Biochemist: The target is HapK, a REDY-like protein from Pseudomonadota, possibly just one domain of it: MSAKTIIVFFNLKSTTDESQYLQWAKESDLPTVNTLSSVSSFEVFKGISIFGQDKPSPWDYFEVIHIDSADAFLNDIQTDEMQKIVEQFQSFAEDAHFIVTENILTA

The starting design is a 68-residue minibinder: NFAGLSPEEQRRAPREEIIELLIRSLEQVAAKIRELEAAGPEAEEELEEEERIYRRLLRKFRRFLASL

Backbone model:
């Protein structure tokens, strides 16, 4: 098994109520994903600004998902419950990118 | 989106579903542990890994309950 980190970044649709997205993320998205045996952690970050500049973040939100392996995670997300979560996420978000990464260097 | 539900109903339905999913994940890992225990000493490394996953799921369960 080779641990991976999925880094996600996306914007909310102009039609999305941010408080509704955050409530859903807190009560459905994060808890549901955390039920998966392959997931060691799942965190959501709000984009604030570009570091050192008075400019807003180019992305509204970022997700970091630590998984035991890509294969285990892919298997875990085949459930009806995870398909519902994906559909709900897509109803809130646009321009989402899901990047599979591997931690290759640590200080 | 849970259109048509009150705020309380919207919060309760996900909580119940999450608990059921946690129990299902725990049962699946426990079944795998029993299978590996029956496989004998050649499966010891896999068994230790599956036991670690089980303990992690228990921590997630406790954390979820504390957040209610």
């Amino acid at each position: 098994m080779s641990a991976k980190t999925i880094i996600v970044f996306f914007n909310l649709k102009s039609t999305t109520d941010e408080s509704q997205y955050l409530q859903w993320a807190k009560e459905s998205d994060l808890p549901t994903v955390n039920t998966l045996s392959s997931v060691s952690s799942f965190e959501v970050f709000k984009g604030i600004s570009i570091f050192g500049q008075d400019k807003p973040s180019p992305w509204d939100y970022f997700e970091v998902i630590h998984i035991d392996s890509a294969d285990a995670f892919l298997n875990d997300i085949q459930t009806d419950e995870m398909q519902k979560i994906v559909e709900q996420f897509q109803s809130f978000a646009e321009d989402a990118h899901f990047i599979v990464t591997e931690n290759i260097l640590t200080a | 989106n849970f259109a048509g539900l009150s705020p309380e109903e919207q919060r309760r339905a996900p909580r119940e579903e999450i608990i059921e999913l946690l129990i299902r994940s725990l049962e699946q890992v426990a079944a795998k542990i029993r299978e590996l225990e029956a496989a004998g000493p050649e499966a010891e490394e896999e068994l230790e890994e599956e036991e670690r996953i089980y303990r992690r799921l228990l921590r997630k369960f406790r954390r979820f309950l504390a957040s209610l």

Where do they meet?

Structural biologist: The structures and the changes in binding are all predictions, not measurements. The site centres on target residues Glu27 to Ser40, which run from a helix through a loop into a strand, with Asp68 and Glu81 nearby. The binder's first helix lies against the helical part and Glu81, while its second reaches Pro31, the loop and Asp68. Each candidate is compared with the incumbent, the best design so far.

Biochemist: What happens with methionine in place of the binder's Arg56?

Structural biologist: Arg56 hydrogen-bonds to the backbone of target Ser37, rests against Ser40 and forms a salt bridge with Asp68. With methionine, predicted affinity is far lower, and the binder cannot be placed reliably. Methionine is long but uncharged, so it presumably loses both polar interactions.

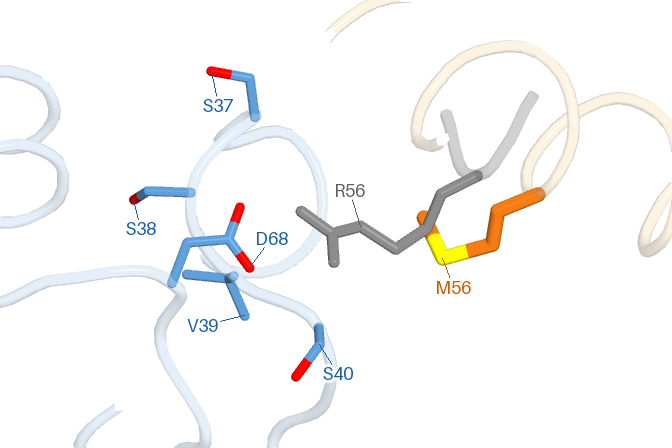
Methionine (orange) in place of Arg56 (gray), overlaid on the incumbent's pose, with target Ser37, Ser40 and Asp68 in blue. Each close-up shows one of several predicted models, with close polar atoms joined by dashes; a bond that most other predictions lack is treated as absent in the text.

Biochemist: And tryptophan in place of the binder's Phe64?

Structural biologist: Phe64 lies against target Pro31. The substitution is predicted to be very damaging, leaving no trustworthy pose. Aromatic rings often pair well with proline, but the larger indole may not fit here.

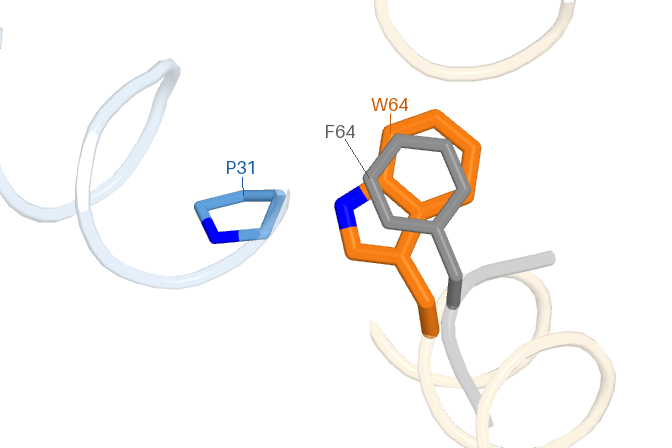
Tryptophan in place of Phe64, beside target Pro31.

Biochemist: How about methionine in place of Ile18, on the binder's first helix?

Structural biologist: Ile18 nestles against target Pro31 and Thr32. This candidate is a much poorer predicted binder, and its position is uncertain. Both side chains are hydrophobic, so isoleucine's compact, branched shape may be what matters.

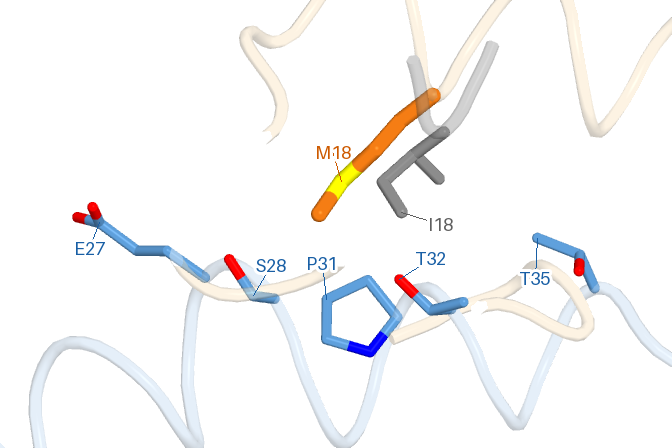
Methionine in place of Ile18, overlaid on the incumbent's pose near target Pro31 and Thr32.

Biochemist: What does phenylalanine in place of the binder's Leu57 do?

Structural biologist: Leu57 touches Ser37 in the target's loop. The substitution is expected to hurt badly, and no dependable arrangement emerges. A rigid ring may be harder to accommodate against the loop than leucine.

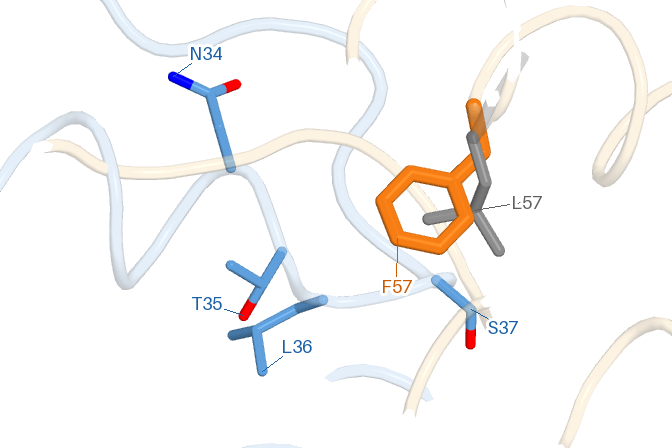
Phenylalanine in place of Leu57, overlaid on the incumbent's pose beside target Asn34 to Ser37.

Biochemist: What about glutamate in place of the binder's Arg56?

Structural biologist: That reverses the charge of the residue linking target Ser37, Ser40 and Asp68. Predicted affinity is much lower, with no convincing complex. Glutamate would probably repel Asp68, and it has no side-chain hydrogen to donate to a backbone carbonyl.

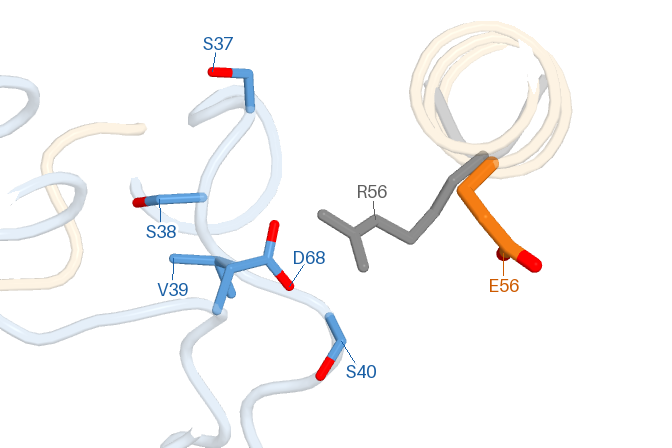
Glutamate in place of Arg56, overlaid on the incumbent's pose with target Ser37, Ser40 and Asp68.

Biochemist: And isoleucine in place of the binder's Leu21?

Structural biologist: Leu21 contacts target Thr35 and Glu81. Isoleucine is predicted to be highly damaging, and the docking becomes unreliable. The two are isomers, but branching next to the backbone moves the bulk and suits a helix less well, which may spoil the fit.

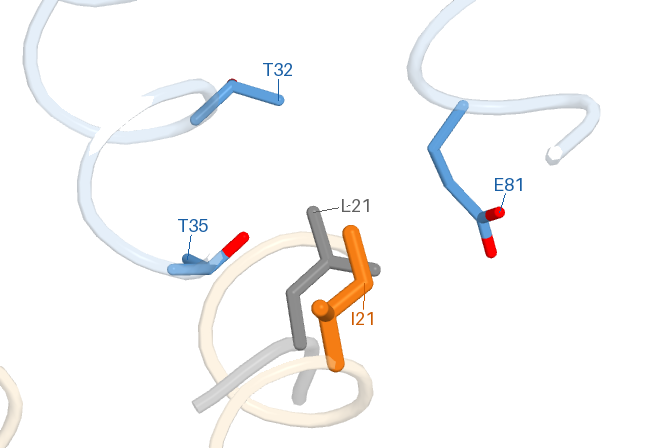
Isoleucine in place of Leu21, with target Thr32, Thr35 and Glu81.

Biochemist: How does lysine in place of the binder's Arg56 fare?

Structural biologist: It keeps the positive charge that pairs with target Asp68. The candidate is a far poorer predicted binder, without a credible pose. Charge alone seems insufficient: arginine's broad guanidinium group can engage Asp68 and the Ser37 backbone together, which lysine's single amino group may not manage.

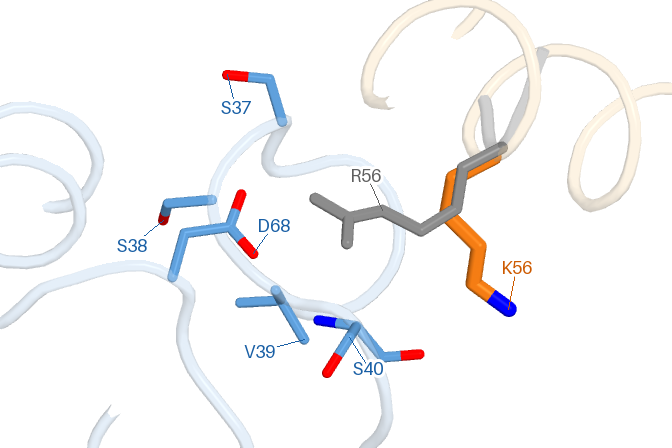
Lysine in place of Arg56, overlaid on the incumbent's pose with target Ser37, Ser40 and Asp68.

Biochemist: What about alanine in place of the binder's Ile53?

Structural biologist: Ile53 sits against target Ser37. Alanine is expected to hurt greatly, and the binder's placement is left in doubt. A lone methyl probably leaves a gap against the loop, and might also loosen the binder's own packing.

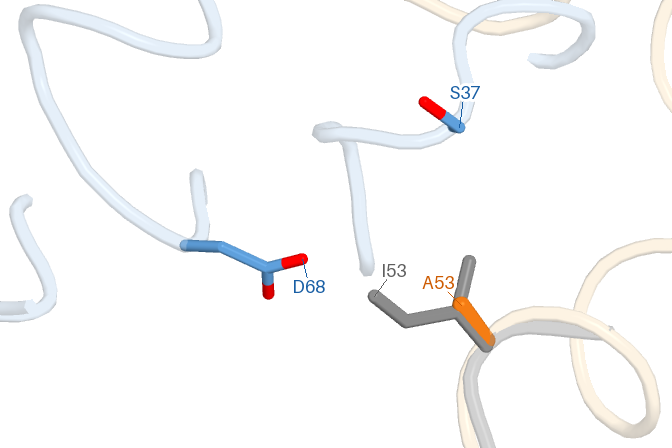
Alanine in place of Ile53, overlaid on the incumbent's pose near target Ser37 and Asp68.

Biochemist: And threonine in place of the binder's Arg56?

Structural biologist: That puts a small hydroxyl-bearing residue where arginine spans target Ser37, Ser40 and Asp68. Predicted affinity is far lower, and the pose is unresolved. Threonine lacks the charge and is probably too short to reach those partners.

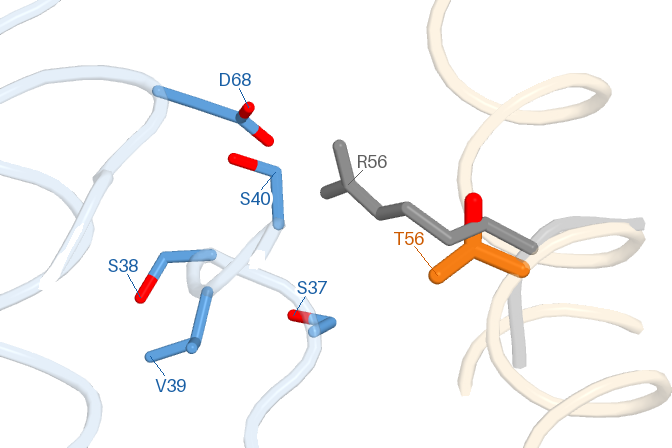
Threonine in place of Arg56, overlaid on the incumbent's pose with target Ser37, Ser40 and Asp68.

Biochemist: What of glutamine in place of the binder's Arg56?

Structural biologist: Glutamine is a longer hydrogen-bond donor than threonine, facing the same target loop and Asp68. It is predicted to be severely damaging, with no reliable binding geometry. Taken together, these substitutions suggest that the position needs arginine's reach, charge and hydrogen bonding all at once.

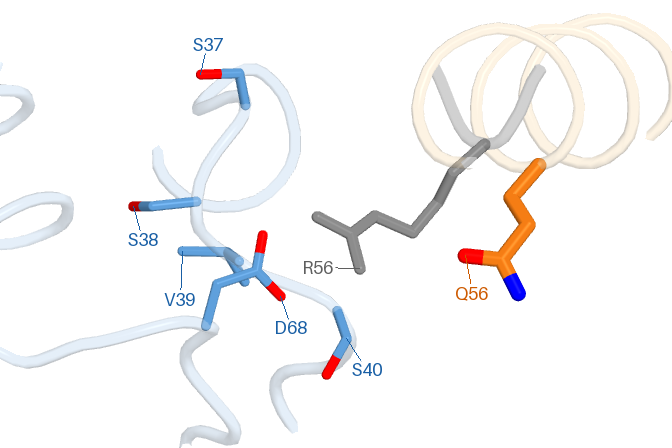
Glutamine in place of Arg56, overlaid on the incumbent's pose with target Ser37, Ser40 and Asp68.

Biochemist: What happens with arginine in place of the binder's Pro14?

Structural biologist: Pro14, on the first helix, only grazes target Glu27 and Ser28. This candidate is a much better predicted binder and becomes the incumbent. Arg14 forms a salt bridge with Glu27, so the gain plausibly comes from a long, positive side chain reaching an acid that proline cannot pair with.

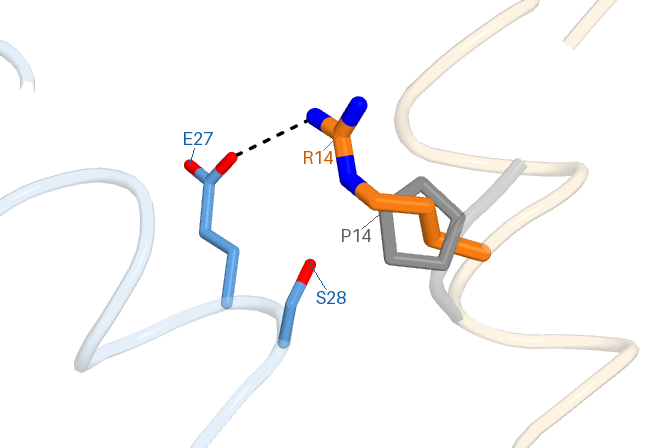
Arginine in place of Pro14, with target Glu27 and Ser28.

Biochemist: And glutamate in place of the binder's Arg12?

Structural biologist: Arg12 has no persistent contact with the target. The substitution is predicted to be tolerated, with about the same result, so the incumbent stays. Glu12 finds no lasting partner on the target either, which probably explains why reversing the charge matters so little.

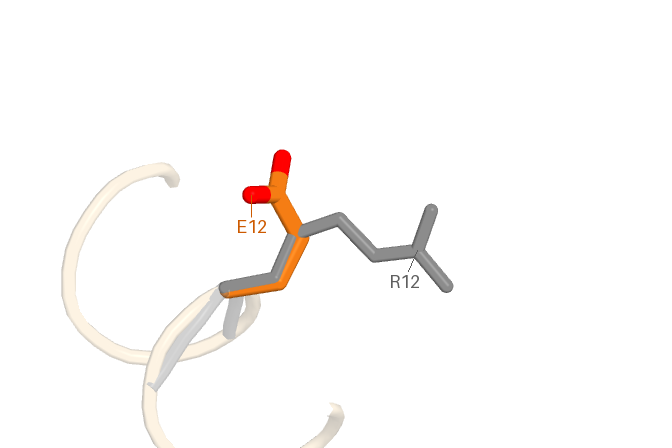
Glutamate in place of Arg12, with no target residue close enough to show.

Biochemist: How about isoleucine in place of the binder's Ser25?

Structural biologist: Ser25 hydrogen-bonds to the backbone of target Thr35. Isoleucine is expected to hurt considerably, and the complex is no longer well defined. Its side chain cannot make that bond, and likely crowds a spot where the chains come close.

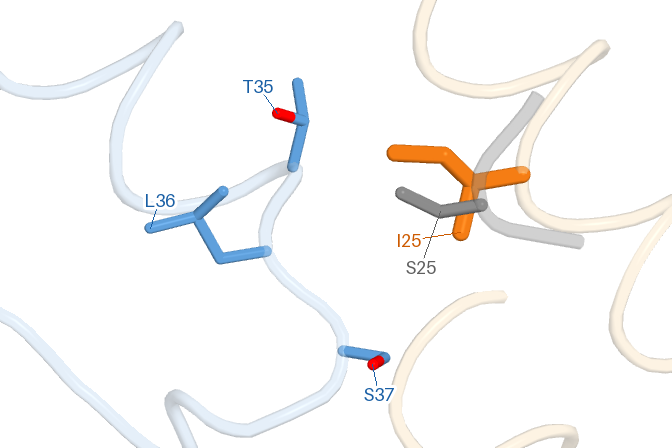
Isoleucine in place of Ser25, beside target Thr35, Leu36 and Ser37.

Biochemist: What about phenylalanine in place of the binder's Leu22?

Structural biologist: Leu22 leans on target Thr35. Phenylalanine is predicted to be strongly advantageous, and this candidate, which retains Arg14, is the new incumbent. The ring keeps the Thr35 contact and extends to target Asn34, apparently covering more of the end of the helix.

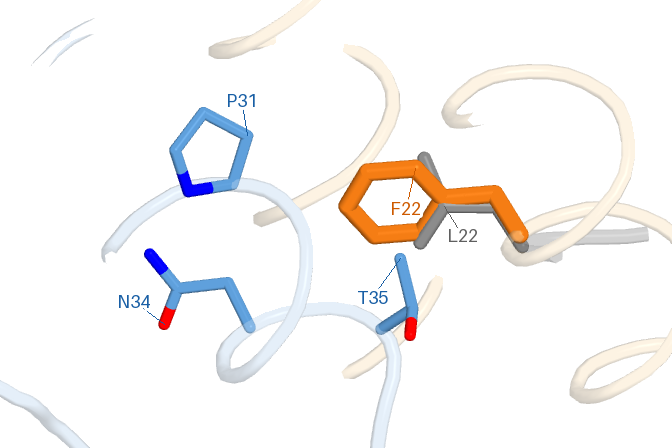
Phenylalanine in place of Leu22, with target Pro31, Asn34 and Thr35.

Biochemist: On that background, what does phenylalanine in place of the binder's Leu57 do?

Structural biologist: Leu57 still rests on target Ser37. Predicted affinity is lower, though the drop is smaller than in the starting design. This time there is a pose to inspect, with the ring touching target Thr35 as well as Ser37. The added contact doesn't explain the loss; an awkward fit remains a possibility on both backgrounds.

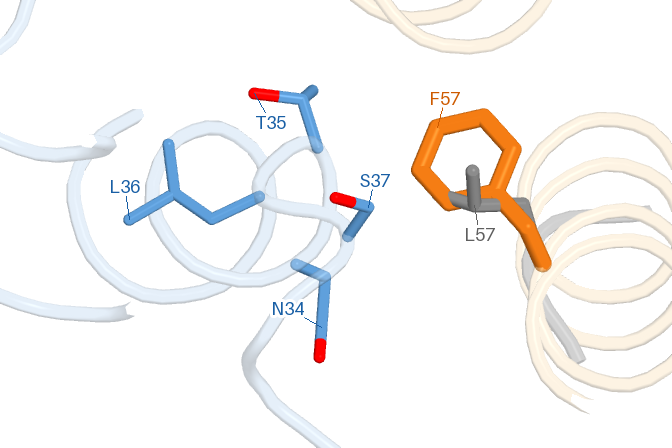
Phenylalanine in place of Leu57, beside target Asn34 to Ser37.

Biochemist: And leucine in place of the binder's Phe64?

Structural biologist: That removes the ring lying on target Pro31, and the candidate is a poorer predicted binder. Leu64 makes no lasting target contact. The binder's Lys60 also shifts, losing its hydrogen bond to the backbone of target Leu36 while gaining bonds to Asn34 and the Ser40 backbone. With leucine seemingly too small and tryptophan perhaps too large, phenylalanine looks well matched.

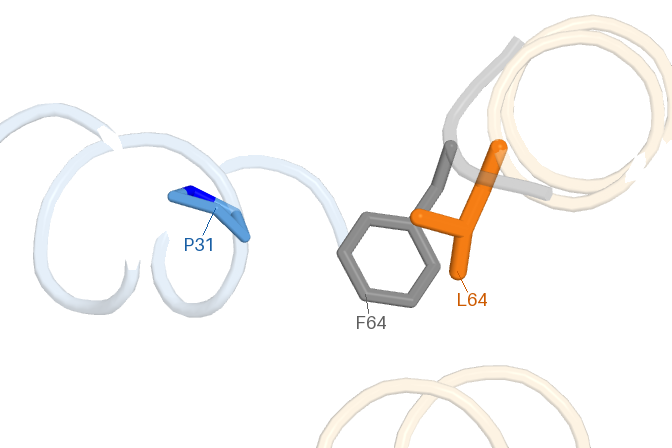
Leucine in place of Phe64, beside target Pro31.

Biochemist: What about asparagine in place of the binder's Leu21?

Structural biologist: Leu21 spans target Thr35 and Glu81. Asparagine is predicted to be damaging. It keeps Thr35 but loses Glu81, and the binder's Ile18 slips off target Thr32. Since isoleucine also fares poorly here, leucine's particular shape probably matters along with its hydrophobicity.

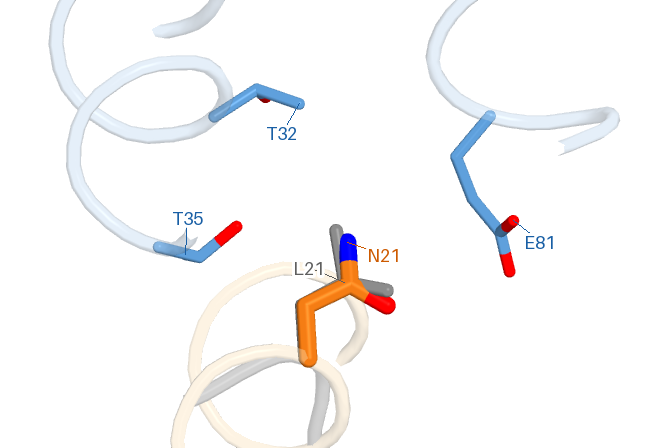
Asparagine in place of Leu21, with target Thr32, Thr35 and Glu81.

Biochemist: And alanine in place of the binder's Glu42?

Structural biologist: Glu42 is in a binder loop and makes no sustained contact with the target. Predicted affinity is essentially unchanged, and the incumbent stands. Ala42 likewise stays clear of the target, so there is presumably little to gain or lose.

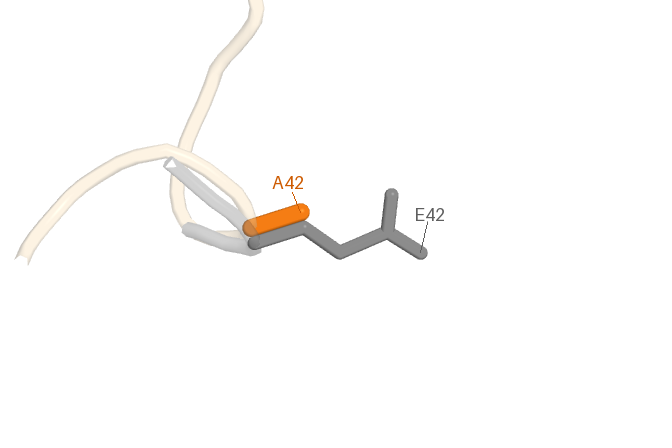
Alanine in place of Glu42, with no target residue close enough to show.

Biochemist: Which design is best overall?

Structural biologist: The one with arginine in place of Pro14 and phenylalanine in place of Leu22: NFAGLSPEEQRRARREEIIELFIRSLEQVAAKIRELEAAGPEAEEELEEEERIYRRLLRKFRRFLASL

Its predicted affinity is far higher than the starting design's, and its interface is modelled with confidence. In this structure Arg14 lies against target Glu27 without a clear salt bridge, so that pairing is less certain than the contact itself. The binder's Arg52 also joins Arg56 in pairing with target Asp68.

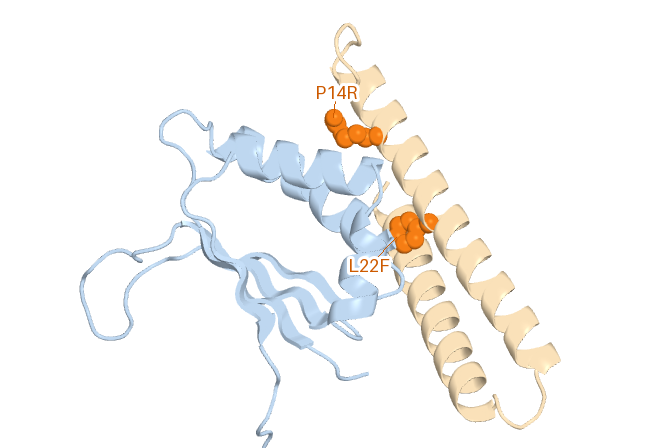
The whole final complex, with the target in pale blue, the binder in pale orange and the substituted side chains, Arg14 and Phe22, as orange spheres.

Biochemist: So what does this target want from a binder?

Structural biologist: The predictions favor closely fitted hydrophobic side chains along the target's helix and loop. On the binder, that means Ile18 against Pro31 and Thr32, Leu21 against Thr35 and Glu81, Phe22 over Asn34 and Thr35, Phe64 on Pro31, and Ile53 and Leu57 against Ser37.

They also favor hydrogen bonds to the target's exposed backbone, from the binder's small Ser25 and long Arg56, and arginines facing its acids: Arg56 at Asp68 and Arg14 at Glu27. Binder Lys60 bonds to the backbone of Asn34, Leu36 and Val39, and binder Arg24 pairs with Glu81, though neither is tested by substitution.

The changes to avoid are replacing Arg56, even with lysine, putting hydrophobic bulk at binder position 25, trimming position 53, and altering size or branching at 18, 21, 57 or 64. A larger ring is expected to help at 22 but hurt at 57, so extra contact is no guarantee. Positions 12 and 42, away from the target, appear permissive. The predicted gains come from extending the interface at 14 and 22 while preserving the close fit around them.